A helical surface that mixes exposed hydrophobic side chains with charged ones poses a double problem: a binder must cover the greasy parts without leaving nearby charges cut off from water and partners. The target here, a bacterial transposase IS30-like HTH domain-containing protein, offered such a surface beside an acidic loop. The binder was an antibody Fv, numbered sequentially along each chain. All structures and outcomes below were predicted by computer, and none was measured.

Target: MATYPSLVKKRMRTFYRSLNERDRRHYAAIEALKLGHGGIGYISQVLGCDQKTISREITELESDIEPSDPLRKKEEAVNA

Starting design: VH: EVQLQQSGPELVKPGASVKMSCKASGYTFTRQFMHWVKQKPGQGLEWIGYIIPLTGETKYNEKFKGKATLTSDKSSSTAYMELSSLTSEDSAVYYCARGLVLSYWGQGTLVTVSA VL: DIVMTQSPATLSVTPGDRVSLSCRASQSVKKNLHWYRQKSHESPRLLIKYASTLMSGIPSRFSGSGSGSDFTLSINSVEPEDVGVYYCQNGPPLSYTFGSGTKLEIK

Predicted complex (target, then binder):
């Protein structure tokens, strides 16, 4: 898997940190999906977020389920 | 409920450009992909590309690079597609569709390119 | 690019028939294959995602099977409302390619 240049990684981290918690997970999942095999591990390293959190969010995206209460979602932030 | 309301039909001349819209409601606009699909009269479906409203990132079918430009406006929950340098081959219905898989579809926008 | 080949192009049936529609990918797409139906003058509708997962609100007479490069949509007992054009599609993450479609007609 090709790696991103340092400038790109810095821009990704800046954008990631500007997001609320729900959107951070969503962003990480999208970026991992774009990379295919090995993407979860790589994005976890780039953004500093947990691989299991990325995997769970990908599963939610693939299920196409709209959250019933986005602000209360994930009070189980044990992996944070 | 999820709804995708597309802009009305367009009658345009060859060489012109057209920009159409897809207004989303009933879900969090920034959480989903938005796809665009072409269907010429009596023919099949052709994927144009997607936009990720959260990031503004796009991916295009190679056939549509330089033809289609996808944008979105998070504040209005609206996705846009602009088609440039129109020819008769661009006469079609254009759909927007939402999701990682295209689970919800708009009603389509008819574009007719007439000399 | 991945080519999606559907067969037959047209299938004419009598209500109650069991039918099978074929979709082949030019290379493996694993289970990333989805089925849509488009009725006359309507937008396409997702029927089955990831080869075999039936969408909510789709009648149980519809089913999907296959993986890799060979996929089948089955209708156990065709009803008149099932007429339309059926498309398979691969994706994500590689690409989003539609097949050419199978038109289902009632005799």
């Amino acid at each position: 898997m090709a790696t991103y240049p340092s400038l790109v990684k810095k821009r990704m981290r800046t954008f990631y940190r500007s997001l609320n918690e729900r959107d951070r997970r969503h962003y990480a999942a999208i970026e991992a999906l774009k990379l295919g095999h090995g993407g979860i591990g790589y994005i976890s390293q780039v953004l500093g977020c947990d691989q299991k959190t990325i995997s769970r969010e990908i599963t939610e995206l693939e299920s196409d389920i709209e959250p019933s209460d986005p602000l209360r979602k994930k009070e189980e932030a044990v992996n944070a | 409920e999820v709804q995708l309301q597309q802009s009305g039909p367009e009658l345009v001349k060859p060489g012109a450009s057209v920009k159409m819209s897809c207004k989303a409601s009933g879900y969090t606009f920034t959480r989903q992909f938005m796809h665009w699909v072409k269907q010429k009269p009596g023919q099949g479906l052709e994927w144009i590309g997607y936009i990720i409203p959260l990031t503004g990132e796009t991916k295009y079918n190679e056939k549509f690079k330089g033809k289609a430009t996808l944008t979105s406006d998070k504040s209005s929950s609206t996705a846009y597609m602009e088609l440039s340098s129109l020819t008769s081959e661009d006469s079609a219905v254009y759909y927007c569709a939402r999701g990682l898989v295209l689970s919800y579809w708009g009603q389509g926008t008819l574009v007719t390119v007439s000399a | 690019d991945i080519v999606m080949t559907q067969s037959p192009a047209t299938l004419s049936v009598t209500p109650g028939d069991r039918v099978s529609l074929s979709c082949r990918a030019s290379q493996s797409v694993k289970k990333n294959l989805h089925w849509y139906r488009q009725k006359s003058h309507e937008s396409p509708r997702l029927l089955i995602k990831y080869a075999s997962t039936l969408m909510s609100g789709i009648p149980s007479r519809f089913s999907g099977s296959g993986s890799g490069s060979d996929f089948t949509l089955s209708i156990n007992s065709v009803e008149p409302e099932d007429v339309g054009v059926y498309y398979c599609q691969n994706g994500p993450p590689l690409s989003y390619t539609f097949g050419s479609g199978t038109k289902l007609e009632i005799k």

At the start, heavy Leu54 and Thr55 in CDR-H2 lay against the aromatic patch around target Tyr27, and heavy Leu100 in CDR-H3 rested on target Leu33, Leu61 and Glu62. Heavy Thr28, Arg98 and Ser103 made polar contacts with the acidic loop at target Asp64 and Glu66.

The first trial, heavy Thr28Ala, left predicted binding about the same. In CDR-H1, threonine had hydrogen-bonded to target Glu66, which alanine only grazed. Those bonds apparently added little, perhaps because water could replace them.

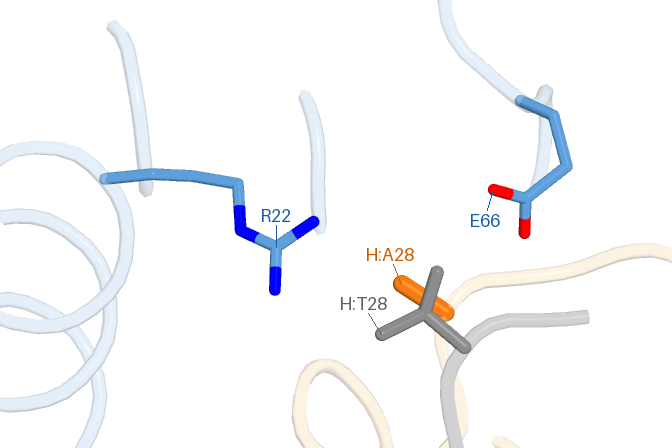
Heavy Thr28Ala is shown near target Arg22 and Glu66, with the old side chain gray, the new one orange and target residues blue. Each close-up shows one of several predicted models, with close polar atoms joined by dashes; a bond that most other predictions lack is treated as absent in the text.

Heavy Gln32Tyr, in the same loop, was predicted to be tolerated, without benefit. Glutamine had scarcely reached the target, whereas tyrosine lay against target Leu61 and hydrogen-bonded to Glu66. However, heavy Thr30 and Arg31 lost their backbone hydrogen bonds to target His26, which may have cancelled the gain.

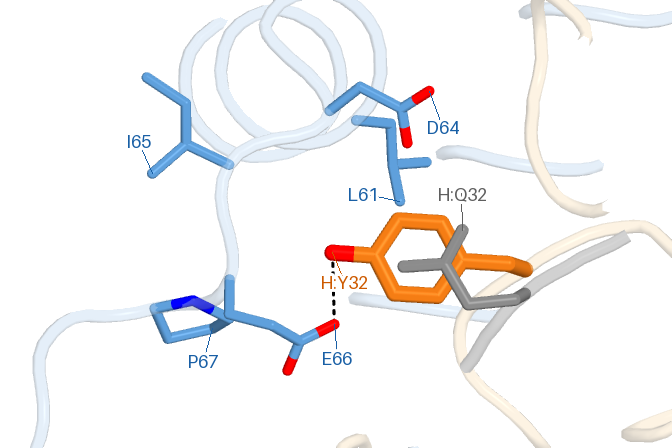
Heavy Gln32Tyr is shown with target Leu61, Asp64 and Glu66.

Heavy Thr28His made no real difference to expected affinity. Histidine gave up the bonds to target Glu66 and leaned on target Arg22, while heavy Arg98 gained a salt bridge to Glu66. As with alanine, threonine proved replaceable.

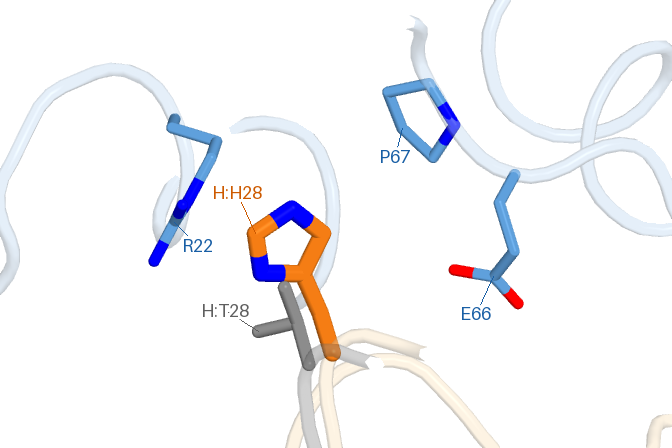
Heavy Thr28His appears beside target Arg22, Glu66 and Pro67.

With light Lys49Gln, predicted binding was essentially unchanged. This framework lysine had hydrogen-bonded to the backbone of target Glu62 and Ser63, and glutamine kept the bond to Glu62. A positive charge therefore seemed unnecessary here. None of these neutral mutations was kept.

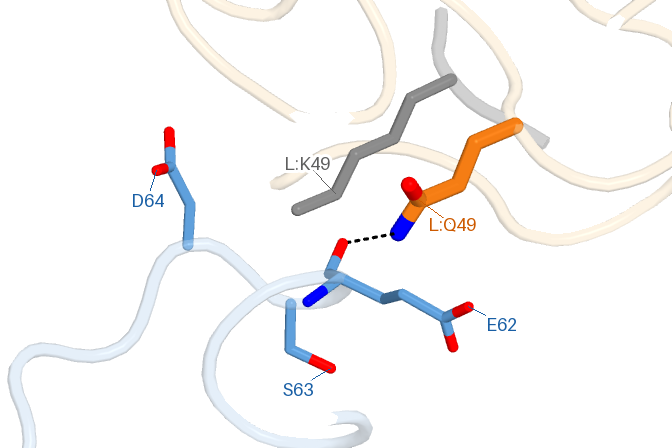
Light Lys49Gln is shown with target Glu62, Ser63 and Asp64.

Heavy Leu54Gly was predicted to bind far worse than the starting design. Leucine had covered target Asp23, His26 and Tyr27, and the variant could not be placed reliably on the target. Removing the side chain probably uncovered the aromatic patch, and glycine may also have loosened CDR-H2.

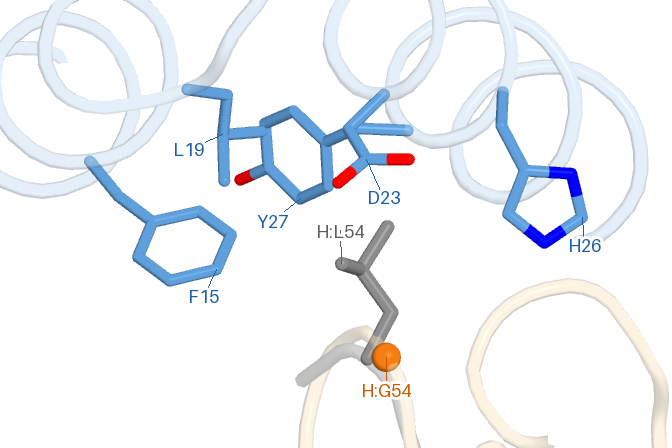
Heavy Leu54Gly, laid onto the earlier design's pose, is shown with target Asp23, His26 and Tyr27.

Heavy Glu57Asp was expected to enhance affinity, and this variant became the best design so far. The shorter CDR-H2 side chain no longer lay along target Lys34 but kept its salt bridge to it, and remained near the like charge of target Glu31. Heavy Arg31 also gained a salt bridge to target Asp23. A subtly better fit is plausible, though the contacts did not settle the cause.

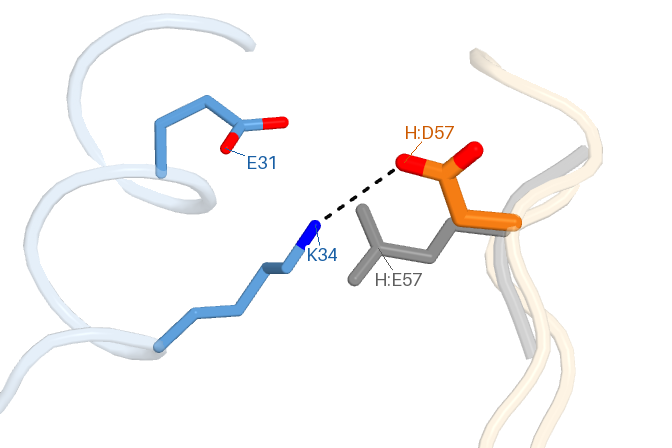
Heavy Glu57Asp is shown beside target Glu31 and Lys34.

On that new background, light Tyr50Leu weakened predicted binding. The CDR-L2 tyrosine had rested against target Glu62, while leucine found no lasting contact. The broad ring presumably reached a surface that the shorter, branched side chain could not.

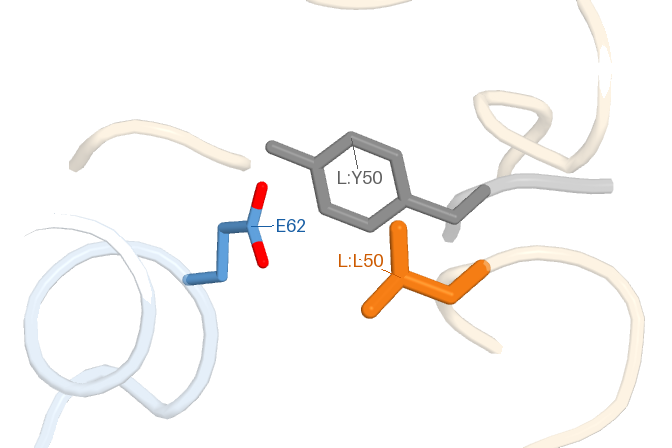
Light Tyr50Leu appears with target Glu62.

The pair heavy Thr55Pro/light Lys49Met was predicted to be damaging. Proline kept threonine's contacts with target Phe15 and Tyr27, but neighbouring heavy Leu54 lost touch with Tyr27. Methionine lay against target Ser63 but could not make lysine's hydrogen bonds to the target backbone. Either mutation could have been responsible.

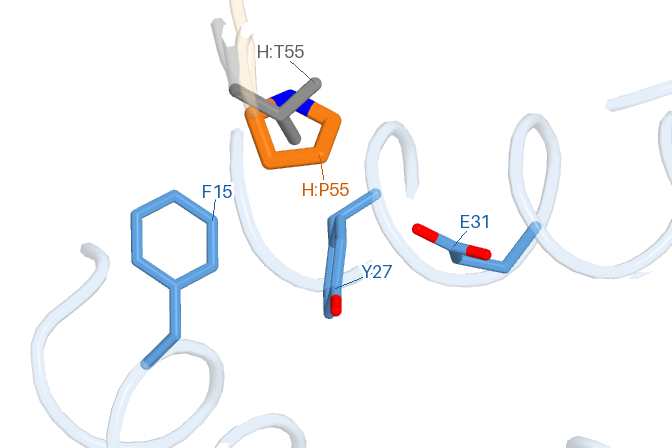
Heavy Thr55Pro is shown with target Phe15, Tyr27 and Glu31.

Light Lys30Arg was predicted to be neutral and was not kept. Neither side chain at this CDR-L1 position made steady contact with the target.

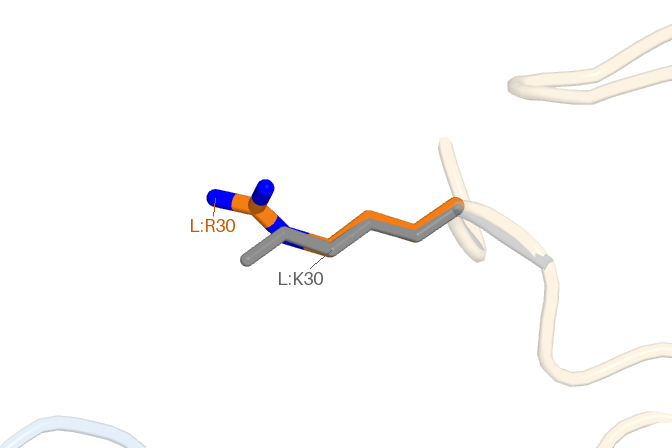
Light Lys30Arg is shown with the old binder laid onto the new pose and no target residue close enough to draw.

Heavy Gln32Arg/Leu54Phe was predicted to bind better, and both mutations were carried forward. Where glutamine had only brushed the target, arginine formed a salt bridge with Glu66 in the acidic loop. Phenylalanine kept leucine's contacts and extended them to target Phe15, Leu19 and Ile30, as a large ring can on a broad hydrophobic patch. Both changes made chemical sense, but neither was tested alone, so the credit could not be divided.

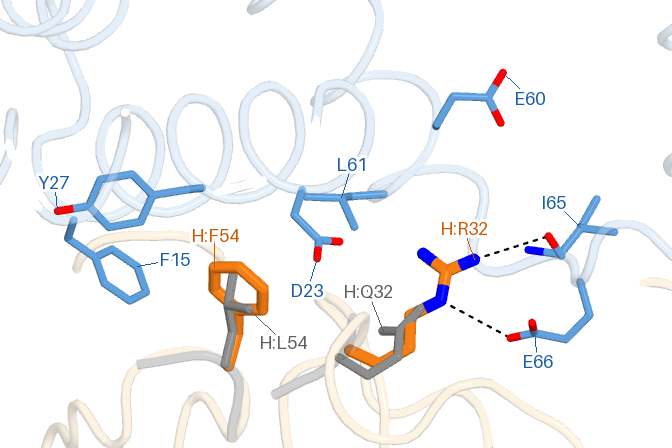
Heavy Gln32Arg/Leu54Phe is shown with target Phe15, Asp23, Tyr27, Ile65 and Glu66.

Predicted binding was far weaker with heavy Leu100Asn. Leucine had spanned target Leu33, Leu61 and Glu62, but asparagine retained only Leu33. Its amide was probably a poor partner for the target leucines, since burying a polar group costs its hydrogen bonds to water.

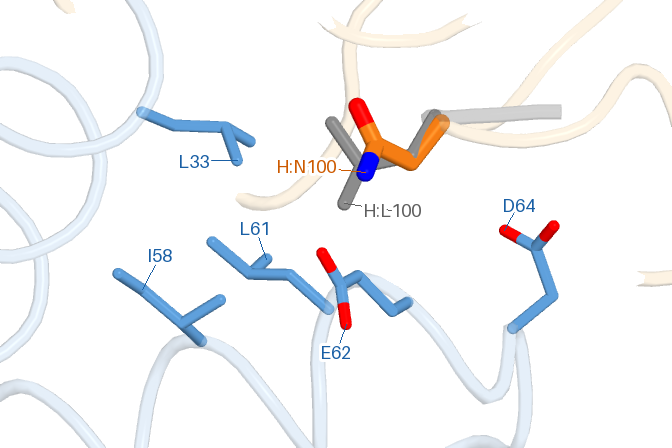
Heavy Leu100Asn appears among target Leu33, Leu61 and Glu62.

Light Leu94Gln was predicted to be advantageous and joined the best design so far. In CDR-L3, leucine had merely skimmed target Lys34, whereas glutamine hydrogen-bonded to the backbone of target Leu33 and Lys34. These residues lie near the end of a helix, where carbonyls often lack partners, which may explain why an amide suited the spot. Heavy Ser103 also regained a hydrogen bond to target Asp64 that had been lost with Gln32Arg/Leu54Phe.

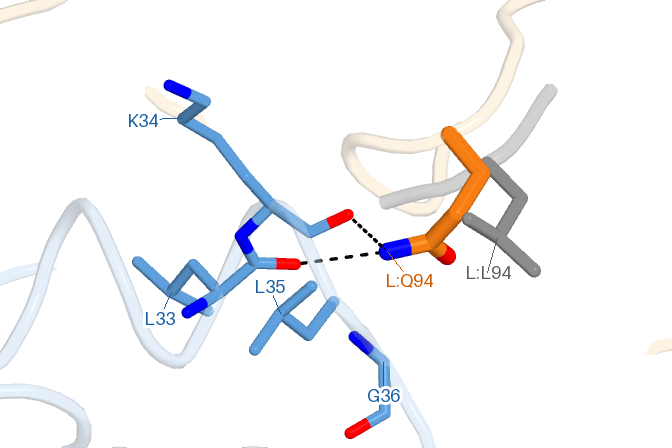
Light Leu94Gln is shown with target Leu33, Lys34, Leu35 and Gly36.

Heavy Leu100Ala was expected to reduce affinity sharply. Like asparagine, alanine touched target Leu33 but lost Leu61 and Glu62, and heavy Arg32 also lost its salt bridge to target Glu66. Together, the two substitutions suggested that being nonpolar was not enough and that leucine's reach mattered.

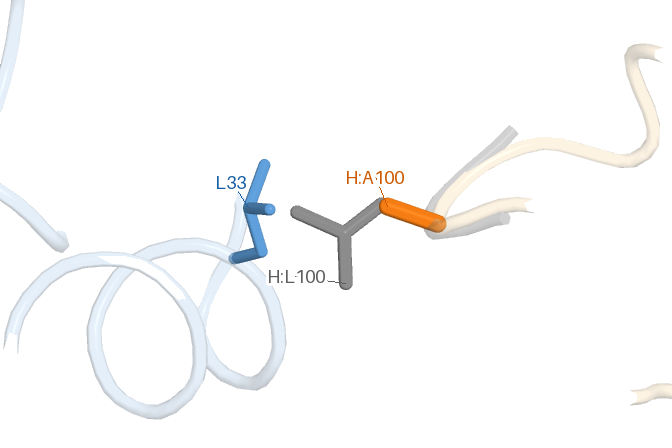
Heavy Leu100Ala is shown with target Leu33, with the old binder laid onto the new pose.

Heavy Tyr27Lys/light Gln94Asn was predicted to bind far worse than the best design so far. The CDR-H1 mutation traded tyrosine's contact with target Glu66 for a salt bridge to target Glu76, and heavy Arg98 lost its bridge to target Asp64. Asparagine, one methylene shorter than glutamine, no longer reached the backbone of target Leu33 and Lys34. The loss could have arisen at either site or both.

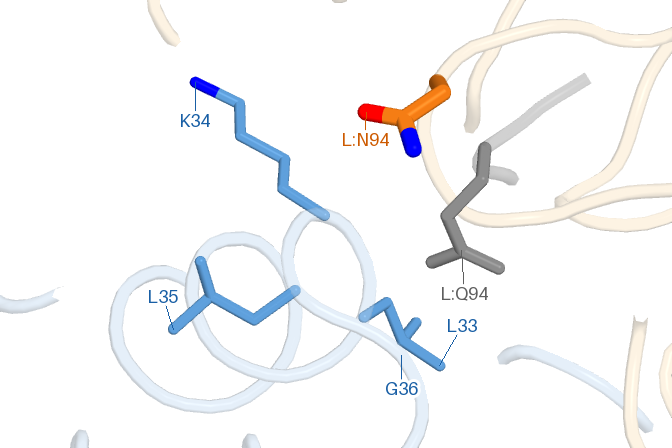
Light Gln94Asn appears with target Leu33, Lys34, Leu35 and Gly36.

Light Val29Ile had little effect on predicted binding and was set aside. This CDR-L1 residue had no lasting contact with the target before or after.

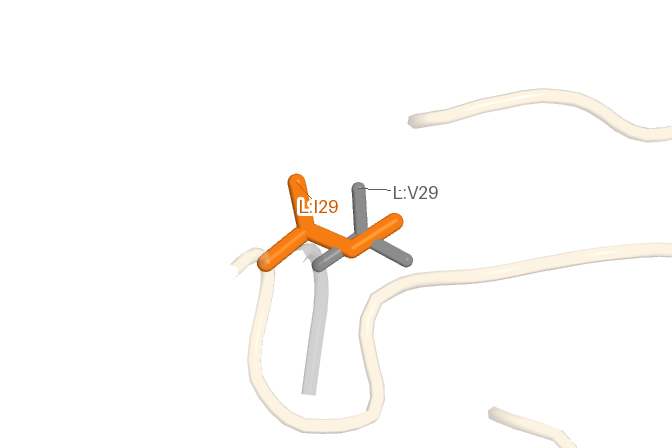
Light Val29Ile is shown with no target residue near enough to draw.

Heavy Arg31Leu/Tyr50Arg was expected to reduce affinity. Leucine preserved the packing against target Arg22 and His26 and removed a positive charge close to Arg22, but gave up the salt bridge to target Glu57. At heavy position 50, old and new side chains alike only grazed target Lys34. Heavy Arg98 also lost its bridge to target Asp64. The lost bridges may explain the result, although the two mutations were not separated.

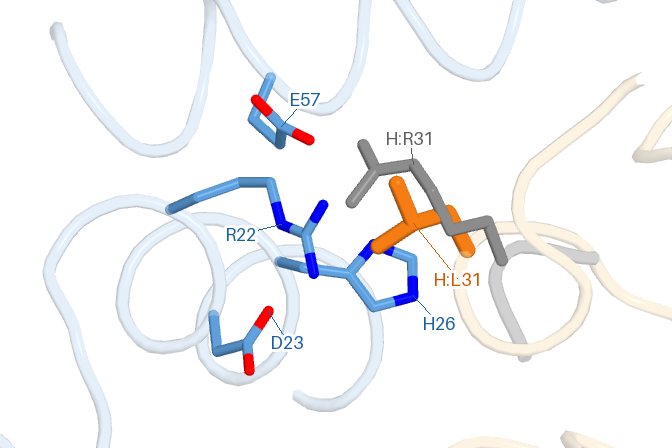
Heavy Arg31Leu is shown with target Arg22, Asp23, His26 and Glu57.

The best design overall carried heavy Gln32Arg/Leu54Phe/Glu57Asp and light Leu94Gln. It was predicted to bind far better than the starting design, with a confidently modelled interface.

Final design: VH: EVQLQQSGPELVKPGASVKMSCKASGYTFTRRFMHWVKQKPGQGLEWIGYIIPFTGDTKYNEKFKGKATLTSDKSSSTAYMELSSLTSEDSAVYYCARGLVLSYWGQGTLVTVSA VL: DIVMTQSPATLSVTPGDRVSLSCRASQSVKKNLHWYRQKSHESPRLLIKYASTLMSGIPSRFSGSGSGSDFTLSINSVEPEDVGVYYCQNGPPQSYTFGSGTKLEIK

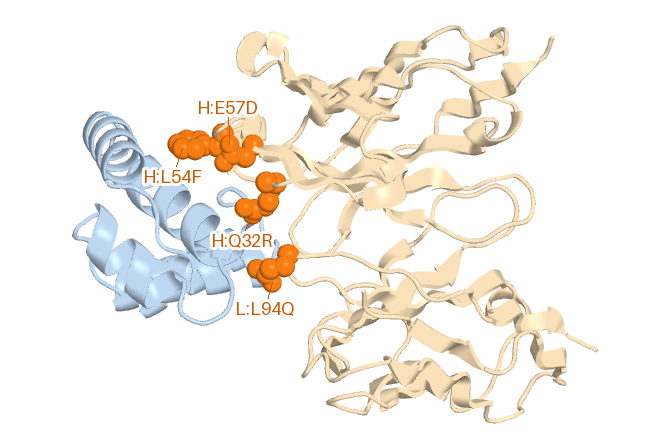
The final complex is shown with the target pale blue, the binder pale orange and the side chains that differ from the start as orange spheres.

Against this target, the predictions favored two substantial hydrophobic anchors: phenylalanine at heavy 54, on the patch around target Phe15 and Tyr27, and leucine at heavy 100, between target Leu33 and Leu61. Around them, they favored arginines at heavy 32 and 98 facing the acidic loop, arginine at heavy 31 facing target Glu57, and aspartate at heavy 57 facing target Lys34. The support for heavy Phe54, Arg32 and Arg31 came from paired mutations, and that for heavy Arg98 from contacts alone. On the light chain, they favored tyrosine at 50 against target Glu62 and glutamine at 94, long enough to reach the target backbone.

Heavy 28 and light 29 and 30 tolerated the substitutions tried but offered no predicted gain. The clearest things to avoid were stripping away the side chain at heavy 54 and placing a small or polar one at heavy 100. The predictions also argued against losing the ring at light 50 and, less certainly, against giving up the hydrogen bonds from light 49 and 94 to the target backbone.